# Recognition of Urm1 by a nanobody

The surface that this nanobody covered on ubiquitin-related modifier 1 homolog (Urm1) comprised a helix, a neighbouring strand and the loops around them. It presented a mixture of aromatic, polar and charged side chains.

Target sequence: MSIENSEISVTIEFGGGAELLFNKKKRHEVNLPGVNEWTIQKLLFWITDNLLKERQELFIQGDTVRPGILVLINDIDWELLGESDYKIKSGDTILFISTLHGG

Starting nanobody: QVQLVESGGGLVQPGGSLRLSCAASGFTFDSWAMNWVRQPPGKGLEWVSDINAFGDKTTYADSVEGRFTIIRDNDKKMVYLQMTSLKTEDTAVYYCARGGYYRREKPSVEGLDYEGQGTQVTVSS

Predicted structure:
């Protein structure tokens, strides 16, 4: 039964070379089904299952991003917003940036 | 607004072949993995196959591996299931579904989004 599922619109962006893991496509505009509460953790698995072209350890380590990937949610470092537990809102932009330098 | 319309089912003898089609609309098709699932008579849904958004990674249930092939055409927003060497056990209503998994051990019907009415495949002599 369909519940009060309104789709949420999310923009997923990759930079700093992370886009190479996704067929060089930097920007993905996706409408996610609202059947579940979408956290960044669920989004990471969705990205892995739907978009990732390369070996998953190049993007994910355990239940989070590989070290050296920065995550920005609407230009704010996700560490300030609860990291993997952040609940995605419709209209959010989530940017994954691969860096060569830690931190 | 998501629409998935299955077709191509029919009555076929054991050993025969069919190609199922799924026309998709109402979502960003080329960003989603696509799946085939089926419901045998009097049984629950079982997962059959999936294909990633780019079309270059496919997986199959053990029961159909080597006999079925999943294909997608992102320009036409179509998913296909080429079935060969059909057996009576393949009798079911077949549905296409969008979605991926929260990276567990293997694909399953949990979390898949299927909207169509399905297409009946009957394998009988």
């Amino acid at each position: 039964m369909s519940i009060e599922n309104s789709e949420i619109s999310v923009t997923i962006e990759f930079g700093g070379g992370a886009e190479l893991l996704f067929n060089k496509k930097k920007r993905h505009e996706v409408n996610l089904p609202g059947v579940n509460e979408w956290t960044i953790q669920k989004l990471l698995f969705w990205i892995t299952d739907n978009l990732l072209k390369e070996r998953q350890e190049l993007f994910i380590q355990g239940d989070t991003v590989r070290p050296g990937i920065l995550v920005l949610i609407n230009d704010i470092d996700w560490e300030l917003l609860g990291e993997s537990d952040y609940k995605i809102k419709s209209g959010d932009t989530i940017l994954f940036i691969s860096t060569l330098h830690g931190g | 607004q998501v629409q998935l319309v299955e077709s191509g089912g029919g009555l076929v003898q054991p050993g025969g072949s069919l190609r199922l089609s799924c026309a998709a609309s109402g979502f960003t098709f080329d960003s989603w993995a696509m799946n085939w699932v089926r419901q045998p008579p009097g049984k629950g849904l079982e997962w059959v196959s999936d294909i990633n958004a780019f079309g270059d990674k496919t997986t199959y249930a053990d029961s159909v591996e080597g006999r079925f092939t999943i294909i997608r055409d992102n320009d036409k927003k179509m998913v296909y299931l080429q079935m060969t060497s059909l057996k009576t056990e393949d009798t079911a209503v077949y549905y296409c579904a969008r979605g991926g998994y929260y990276r567990r051990e293997k694909p399953s019907v949990e979390g898949l989004d299927y909207e169509g009415q399905g297409t009946q495949v009957t394998v009988s002599s």

Numbering runs sequentially along each chain and follows no antibody scheme. However plausible, the structures and binding effects described here were computed, never measured.

In the starting model, binder Ser31 and Trp32 rested against target Trp46, while the backbones of binder Ala33 and Ala53 hydrogen-bonded to target Asn50. Each candidate was made from the running best and compared with it.

## D56E and Y102F

Binder Asp56 formed a salt bridge with target Lys53, and binder Tyr102 grazed target Phe45 and Asp49. Together, the mutations were expected to enhance affinity, and both were carried forward.

Binder Glu56 and Lys57 now lay against target Lys53, while Phe102 still brushed target Phe45. The old salt bridge and the tyrosine hydroxyl appeared dispensable, although the contacts did not clearly explain the gain.

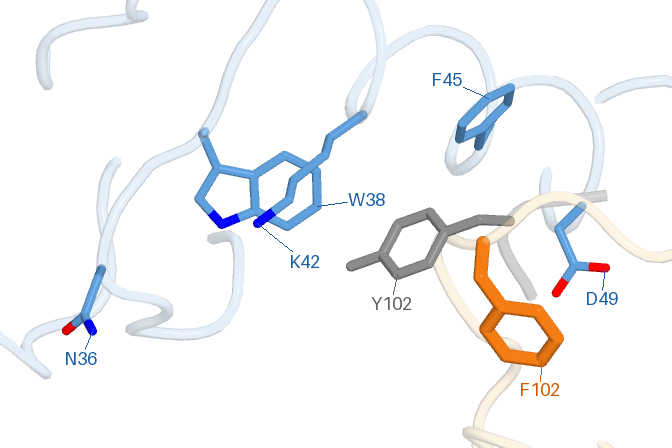
Y102F near target Trp38, Phe45 and Asp49, with the old side chain gray, the new one orange and target residues blue. These views use one predicted model apiece and draw its polar contacts as dashes; the text counts only contacts that most of the models share.

## S31A, G99A and Y101R

Binder Ser31 lightly touched the target's strand and helix, Gly99 skimmed target Asp49 and Asn50, and Tyr101 leaned on target Trp38 and Trp46. This candidate was expected to reduce affinity sharply and was set aside.

No reliable complex emerged. Arginine may have been a poor substitute for a ring lying against two tryptophans, but its effect was not isolated.

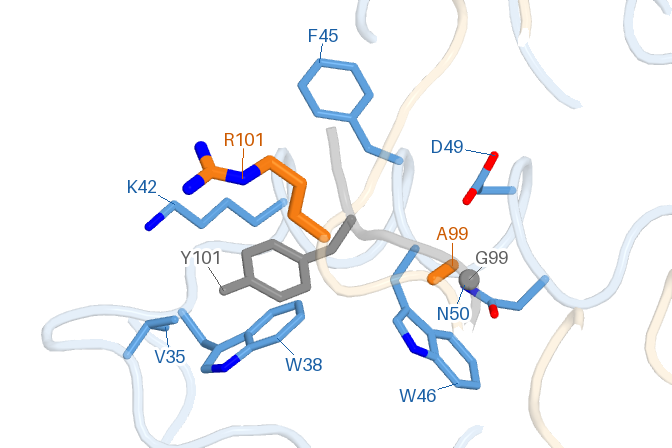
Y101R and G99A, overlaid on the earlier pose, near target Trp38, Trp46 and Asn50.

## E56S, K57Y and G100P

Binder Glu56 and Lys57 contacted target Lys53, and the backbone of Gly100 hydrogen-bonded to target Asp49 and Asn50. A large reduction in affinity was expected, so the running best stood.

The nanobody could not be placed with confidence. Proline lacks an amide hydrogen and restricts the backbone, either of which could have disrupted the bonds to the helix.

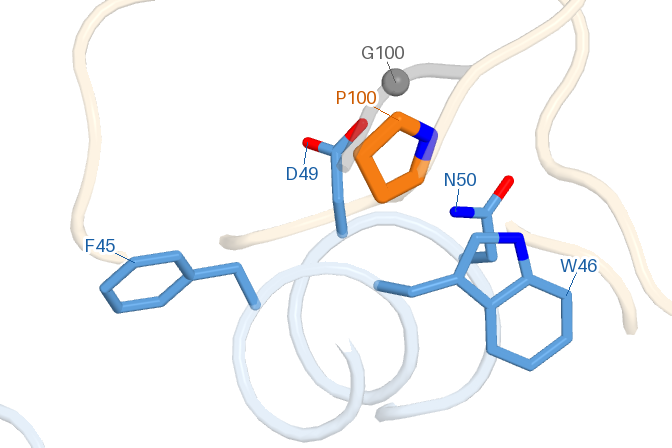
G100P, overlaid on the earlier pose, beside target Asp49 and Asn50.

## N52D, F54Y and E56L

Binder Asn52 hydrogen-bonded to the backbone of target Leu52. Binder Phe54 sat among target Phe22, Asn23, His28 and Leu51, and Glu56 met target Lys53. Expected to enhance affinity, this candidate became the running best.

Tyr54 kept most of the ring's packing and added hydrogen bonds to target His28 and the Phe22 backbone. Asp52 only grazed target Asn50 and Lys53, while Leu56 settled against target Asn23. A hydroxyl that found polar partners at the edge of a hydrophobic patch was a plausible source of the gain, though all three mutations may have contributed.

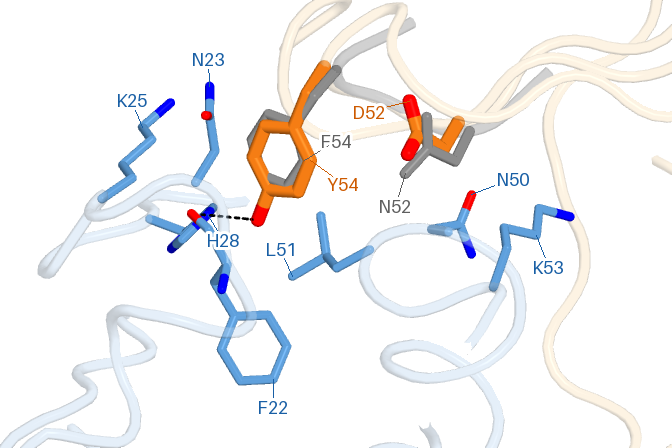
F54Y and N52D with target Phe22, Asn23, His28 and Lys53.

## A33N and F102M

Binder Ala33 fitted against target Asn50 and bonded to it through the backbone, while Phe102 just reached target Phe45. The pair of mutations was expected to reduce affinity greatly, and neither was kept.

The binding geometry was uncertain. One possibility was that asparagine needed more room than the close backbone approach allowed.

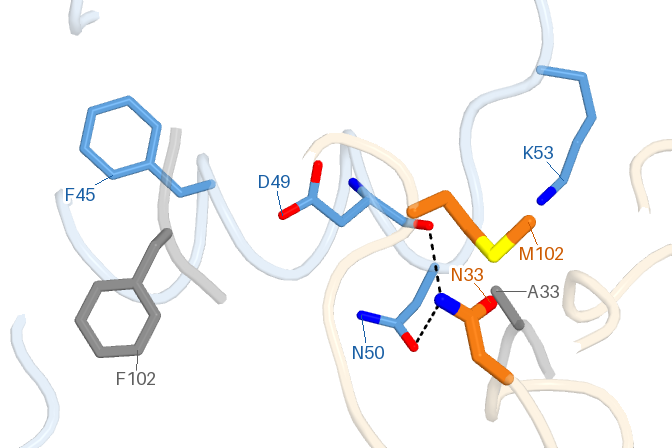
A33N and F102M near target Phe45 and Asn50.

## S31T and R103G

Binder Ser31 made glancing contacts with several target residues, including Val30 and Trp46. Binder Arg103 lay on target Phe45, hydrogen-bonded to the backbone of target Gly62 and formed a salt bridge with target Asp63. With affinity expected to fall steeply, the running best was retained.

No dependable pose was found. Glycine left no side chain to cover target Phe45 and may have loosened the binder's loop.

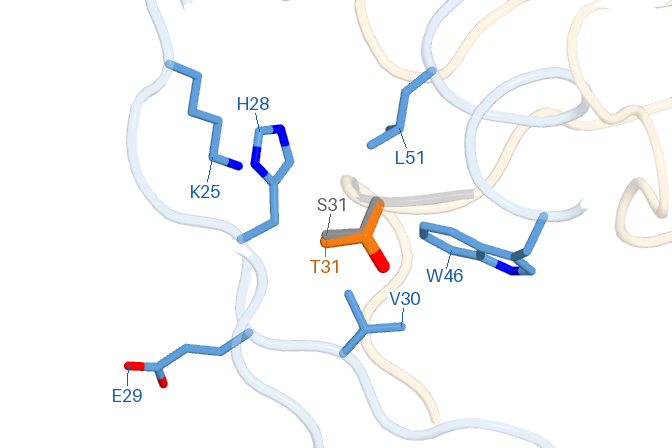
S31T, overlaid on the earlier pose, near target Val30 and Trp46.

## D52N and Y54M

Binder Asp52 lightly touched target Asn50 and Lys53, whereas Tyr54 both packed and hydrogen-bonded around target Phe22. These mutations were expected to reduce affinity severely and were dropped.

The model gave no trustworthy contacts. Because Asn52 had been present in earlier running bests, loss of the ring and hydroxyl at position 54 seemed the likelier cause.

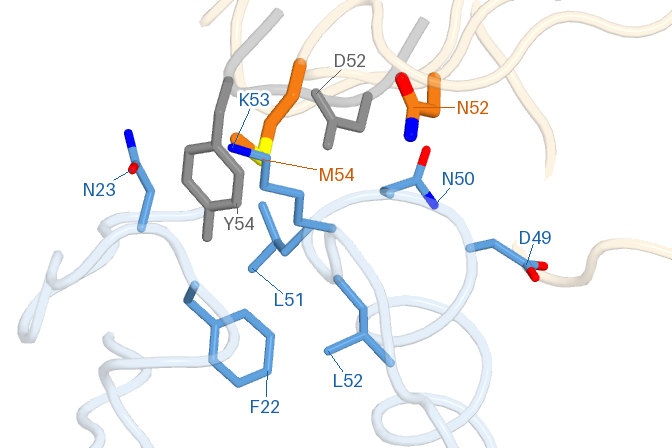
Y54M and D52N near target Phe22, Leu51 and Lys53.

## Y54Q and Y101T

Binder Tyr54 occupied the patch around target Phe22, and Tyr101 lay against target Trp38 and Trp46. Replacing both was expected to reduce affinity by a wide margin, leaving the running best unchanged.

No convincing complex was obtained. Glutamine and threonine can form hydrogen bonds, but they probably could not replace the broad packing faces of two rings.

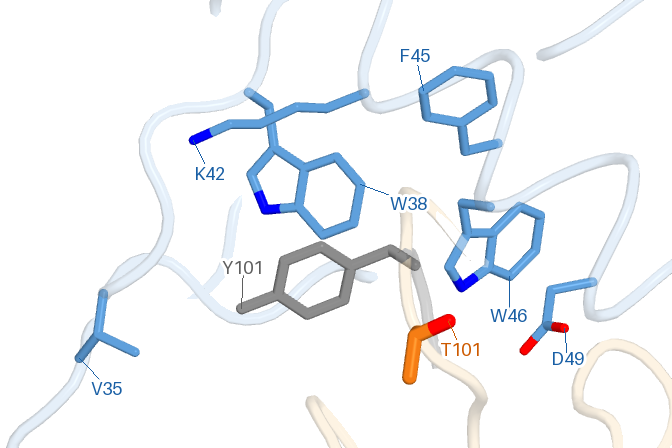
Y101T beside target Trp38 and Trp46.

## D30E, D50R and Y54P

Binder Asp30 and Asp50 formed salt bridges with target Lys25 and Lys53, respectively, and Tyr54 bonded to target Phe22 and His28. The expected result was greatly reduced affinity, and the candidate was discarded.

Its pose was unresolved. Arginine would have brought a positive charge toward target Lys53, and proline removed the aromatic ring, so either might have sufficed.

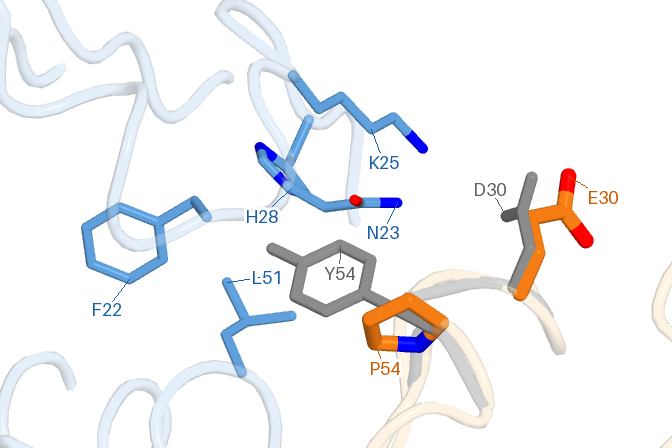
Y54P and D30E, overlaid on the earlier pose, near target Phe22, Lys25 and His28.

## D52K and Y54W

Binder Asp52 bordered target Asn50 and Lys53, and Tyr54 nestled against target Phe22, Asn23 and Leu51. This combination was expected to reduce affinity strongly and went no further.

The nanobody had no well-defined placement. Tryptophan, although aromatic, is bulkier and lacks tyrosine's hydroxyl, so it may have fitted poorly. The new lysine may also have been repelled by target Lys53.

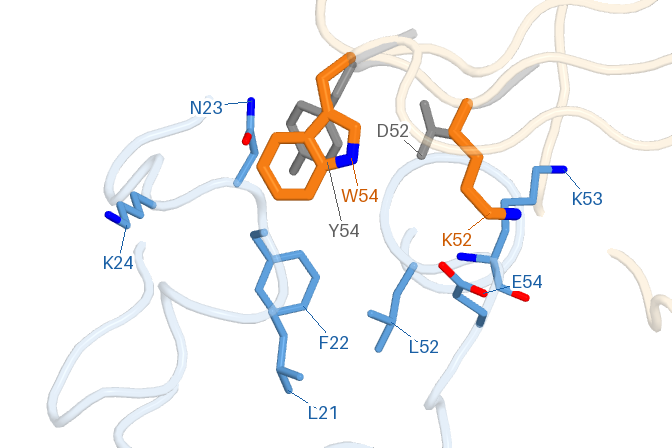
Y54W and D52K, overlaid on the earlier pose, near target Phe22, Asn23 and Lys53.

## S31N, D50K and D52L

Binder Ser31 and Asp52 touched the target only lightly, while Asp50 paired with target Lys53. Affinity was expected to drop far below that of the running best, which remained in place.

New contacts could not be assigned. Charge reversal at binder position 50 was again a reasonable suspect, since it would turn an attraction into a repulsion.

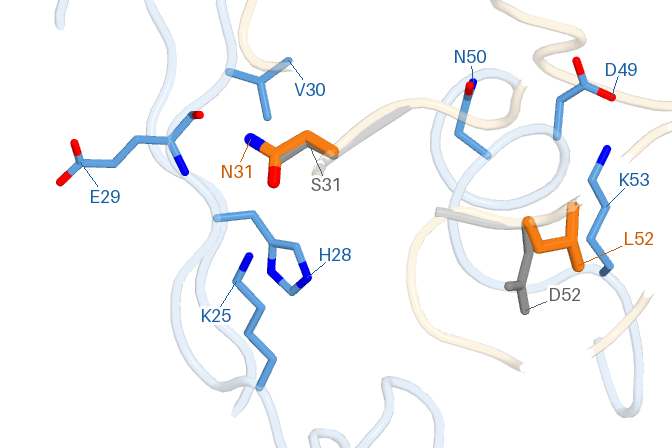
S31N and D52L, overlaid on the earlier pose, near target Val30, Asn50 and Lys53.

## T28I, D52A and R103G

Binder Thr28 skimmed the target strand from Glu29 to Asn31, Asp52 grazed target Asn50 and Lys53, and Arg103 engaged target Phe45, Gly62 and Asp63. The three mutations were expected to reduce affinity heavily, and none was adopted.

No reliable pose resulted. A second large predicted loss involving R103G suggested that this position needed a side chain, though the mutation was never tested alone.

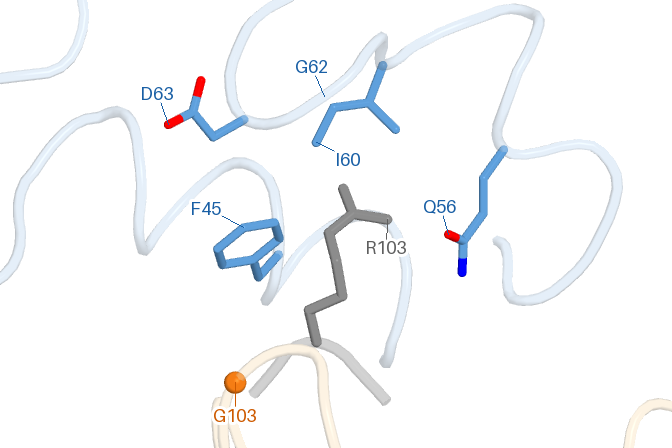
R103G with target Phe45, Gly62 and Asp63.

## D52I, L56I and G99R

Binder Asp52 and Gly99 both brushed target Asn50, and Leu56 rested on target Asn23. This candidate was expected to reduce affinity sharply and did not replace the running best.

Ile52 lay against target Lys53, Ile56 had no steady partner, and Arg99 scarcely reached target Trp46 and Asp49. Binder Thr28 gained a hydrogen bond to the target Glu29 backbone, and Arg103 a salt bridge with target Asp49. However, binder Asp50 lost its bridge to target Lys53, and Gly100 lost both backbone bonds to the helix. The added bulk seemed to have displaced central interactions that the new ones could not make up for.

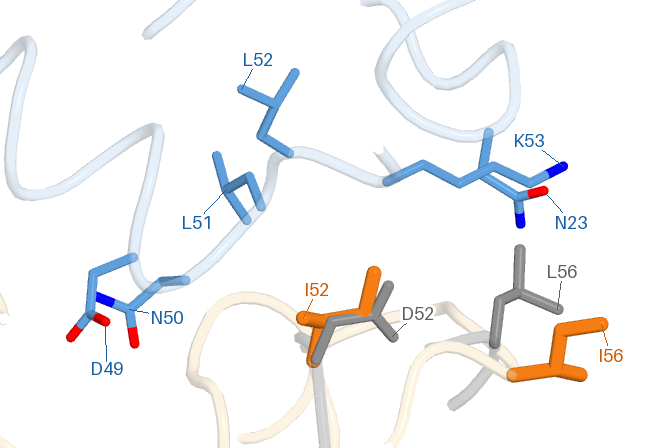
D52I and L56I near target Asn23, Asn50 and Lys53.

## D30L, D50E and G99L

Binder Asp30 and Asp50 paired with target Lys25 and Lys53, and Gly99 lay just within reach of target Asp49 and Asn50. Much lower affinity was expected, and the mutations were left behind.

The complex could not be modelled confidently. Plausible causes included the lost charge at position 30, an overlong acid at 50 and crowding at 99.

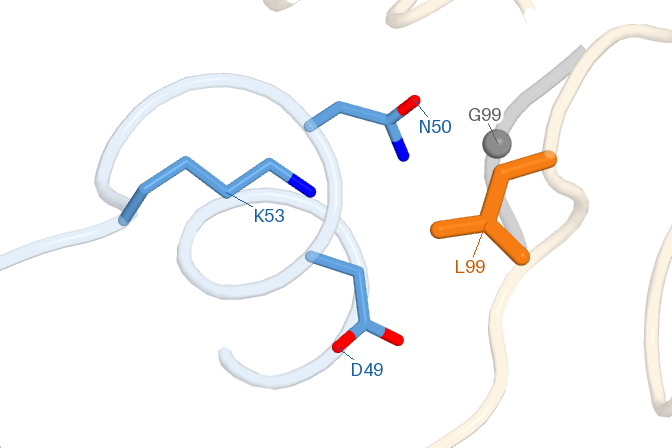
G99L beside target Asp49, Asn50 and Lys53.

## S31T, L56N and R103H

Binder Ser31 loosely contacted the target's strand and helix, Leu56 lay on target Asn23, and Arg103 reached target Phe45, Gly62 and Asp63. These mutations were expected to enhance affinity, and all three entered the running best.

Thr31 fitted against target Val30 and Trp46, probably helped by its extra methyl group, and Asn56 hydrogen-bonded to target Asn23. His103 kept the contact with target Phe45 without arginine's polar links, which thus appeared dispensable. The acceptance of Thr31 here also pointed to R103G as the likelier problem in their earlier pairing.

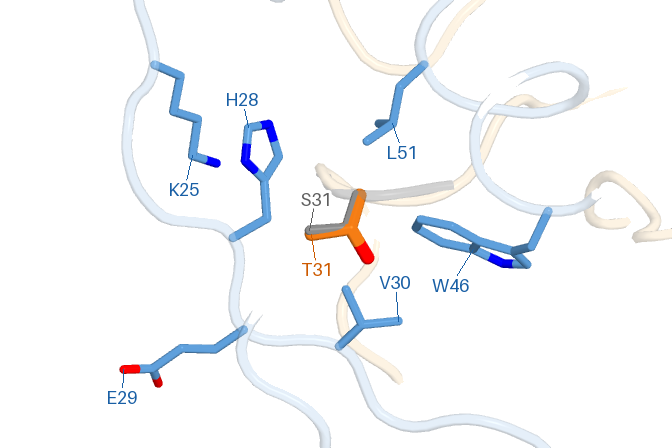
S31T with target His28, Val30 and Trp46.

## Y54N, G99I and Y101N

Binder Tyr54 bonded to target Phe22 and His28, and Gly99 grazed the helix. Binder Tyr101 lay against target Trp38 and Trp46 and hydrogen-bonded to target Asn36. The candidate was expected to reduce affinity greatly, so the running best held.

No credible pose emerged. The small amides probably could not fill the space left by two rings, and isoleucine may have crowded the helix.

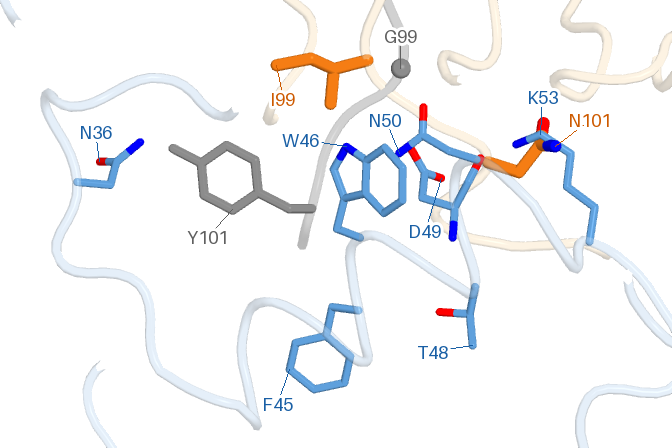
Y101N and G99I, overlaid on the earlier pose, near target Asn36, Trp46 and Asp49.

## The resulting design

The best design overall came from the S31T, L56N and R103H candidate, which also carried N52D, F54Y and Y102F. Together, these mutations were expected to enhance affinity greatly over the starting nanobody, and the interface was predicted with confidence.

Final sequence: QVQLVESGGGLVQPGGSLRLSCAASGFTFDTWAMNWVRQPPGKGLEWVSDIDAYGNKTTYADSVEGRFTIIRDNDKKMVYLQMTSLKTEDTAVYYCARGGYFHREKPSVEGLDYEGQGTQVTVSS

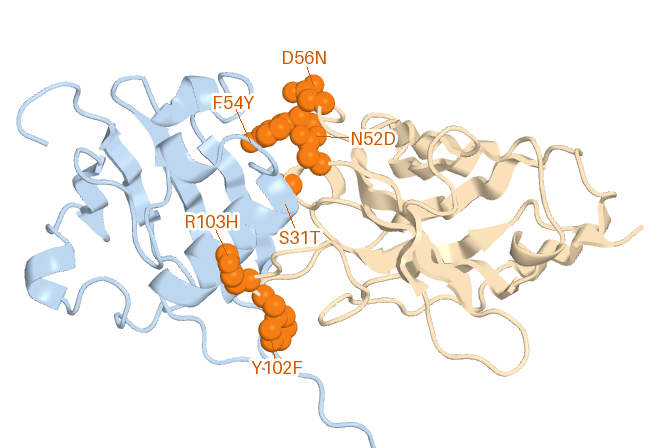
The final complex, with the target pale blue, the binder pale orange and side chains that differ from the start as orange spheres.

## What this target wanted from a binder

The predictions favored a close backbone approach to the target helix, with binder Ala33, Ala53 and Gly100 bonding to target Asn50, and Gly100 also to target Asp49. Aromatic residues surrounded this centre. Binder Tyr54 combined packing with hydrogen bonds at target Phe22 and His28, Tyr101 covered target Trp38 and Trp46, and Trp32 met target Leu32, Pro33 and Trp46.

The favored design also matched charges, with binder Asp30 facing target Lys25, Asp50 facing target Lys53, and Lys57 facing target Glu54. Binder Arg104 bridged to target Asp49, though it lay near the like charge of target Lys53. A small branched residue suited binder position 31, an amide suited the fairly tolerant position 56, and either histidine or arginine at 103 could cover target Phe45.

The predictions disfavored enlarging binder Ala33 or Gly99, placing proline at 100 or glycine at 103, introducing positive charge at 50 or 52, and removing the ring at 54 or 101 or enlarging it at 54. Every candidate carried several mutations, so these preferences remained inferences from combinations.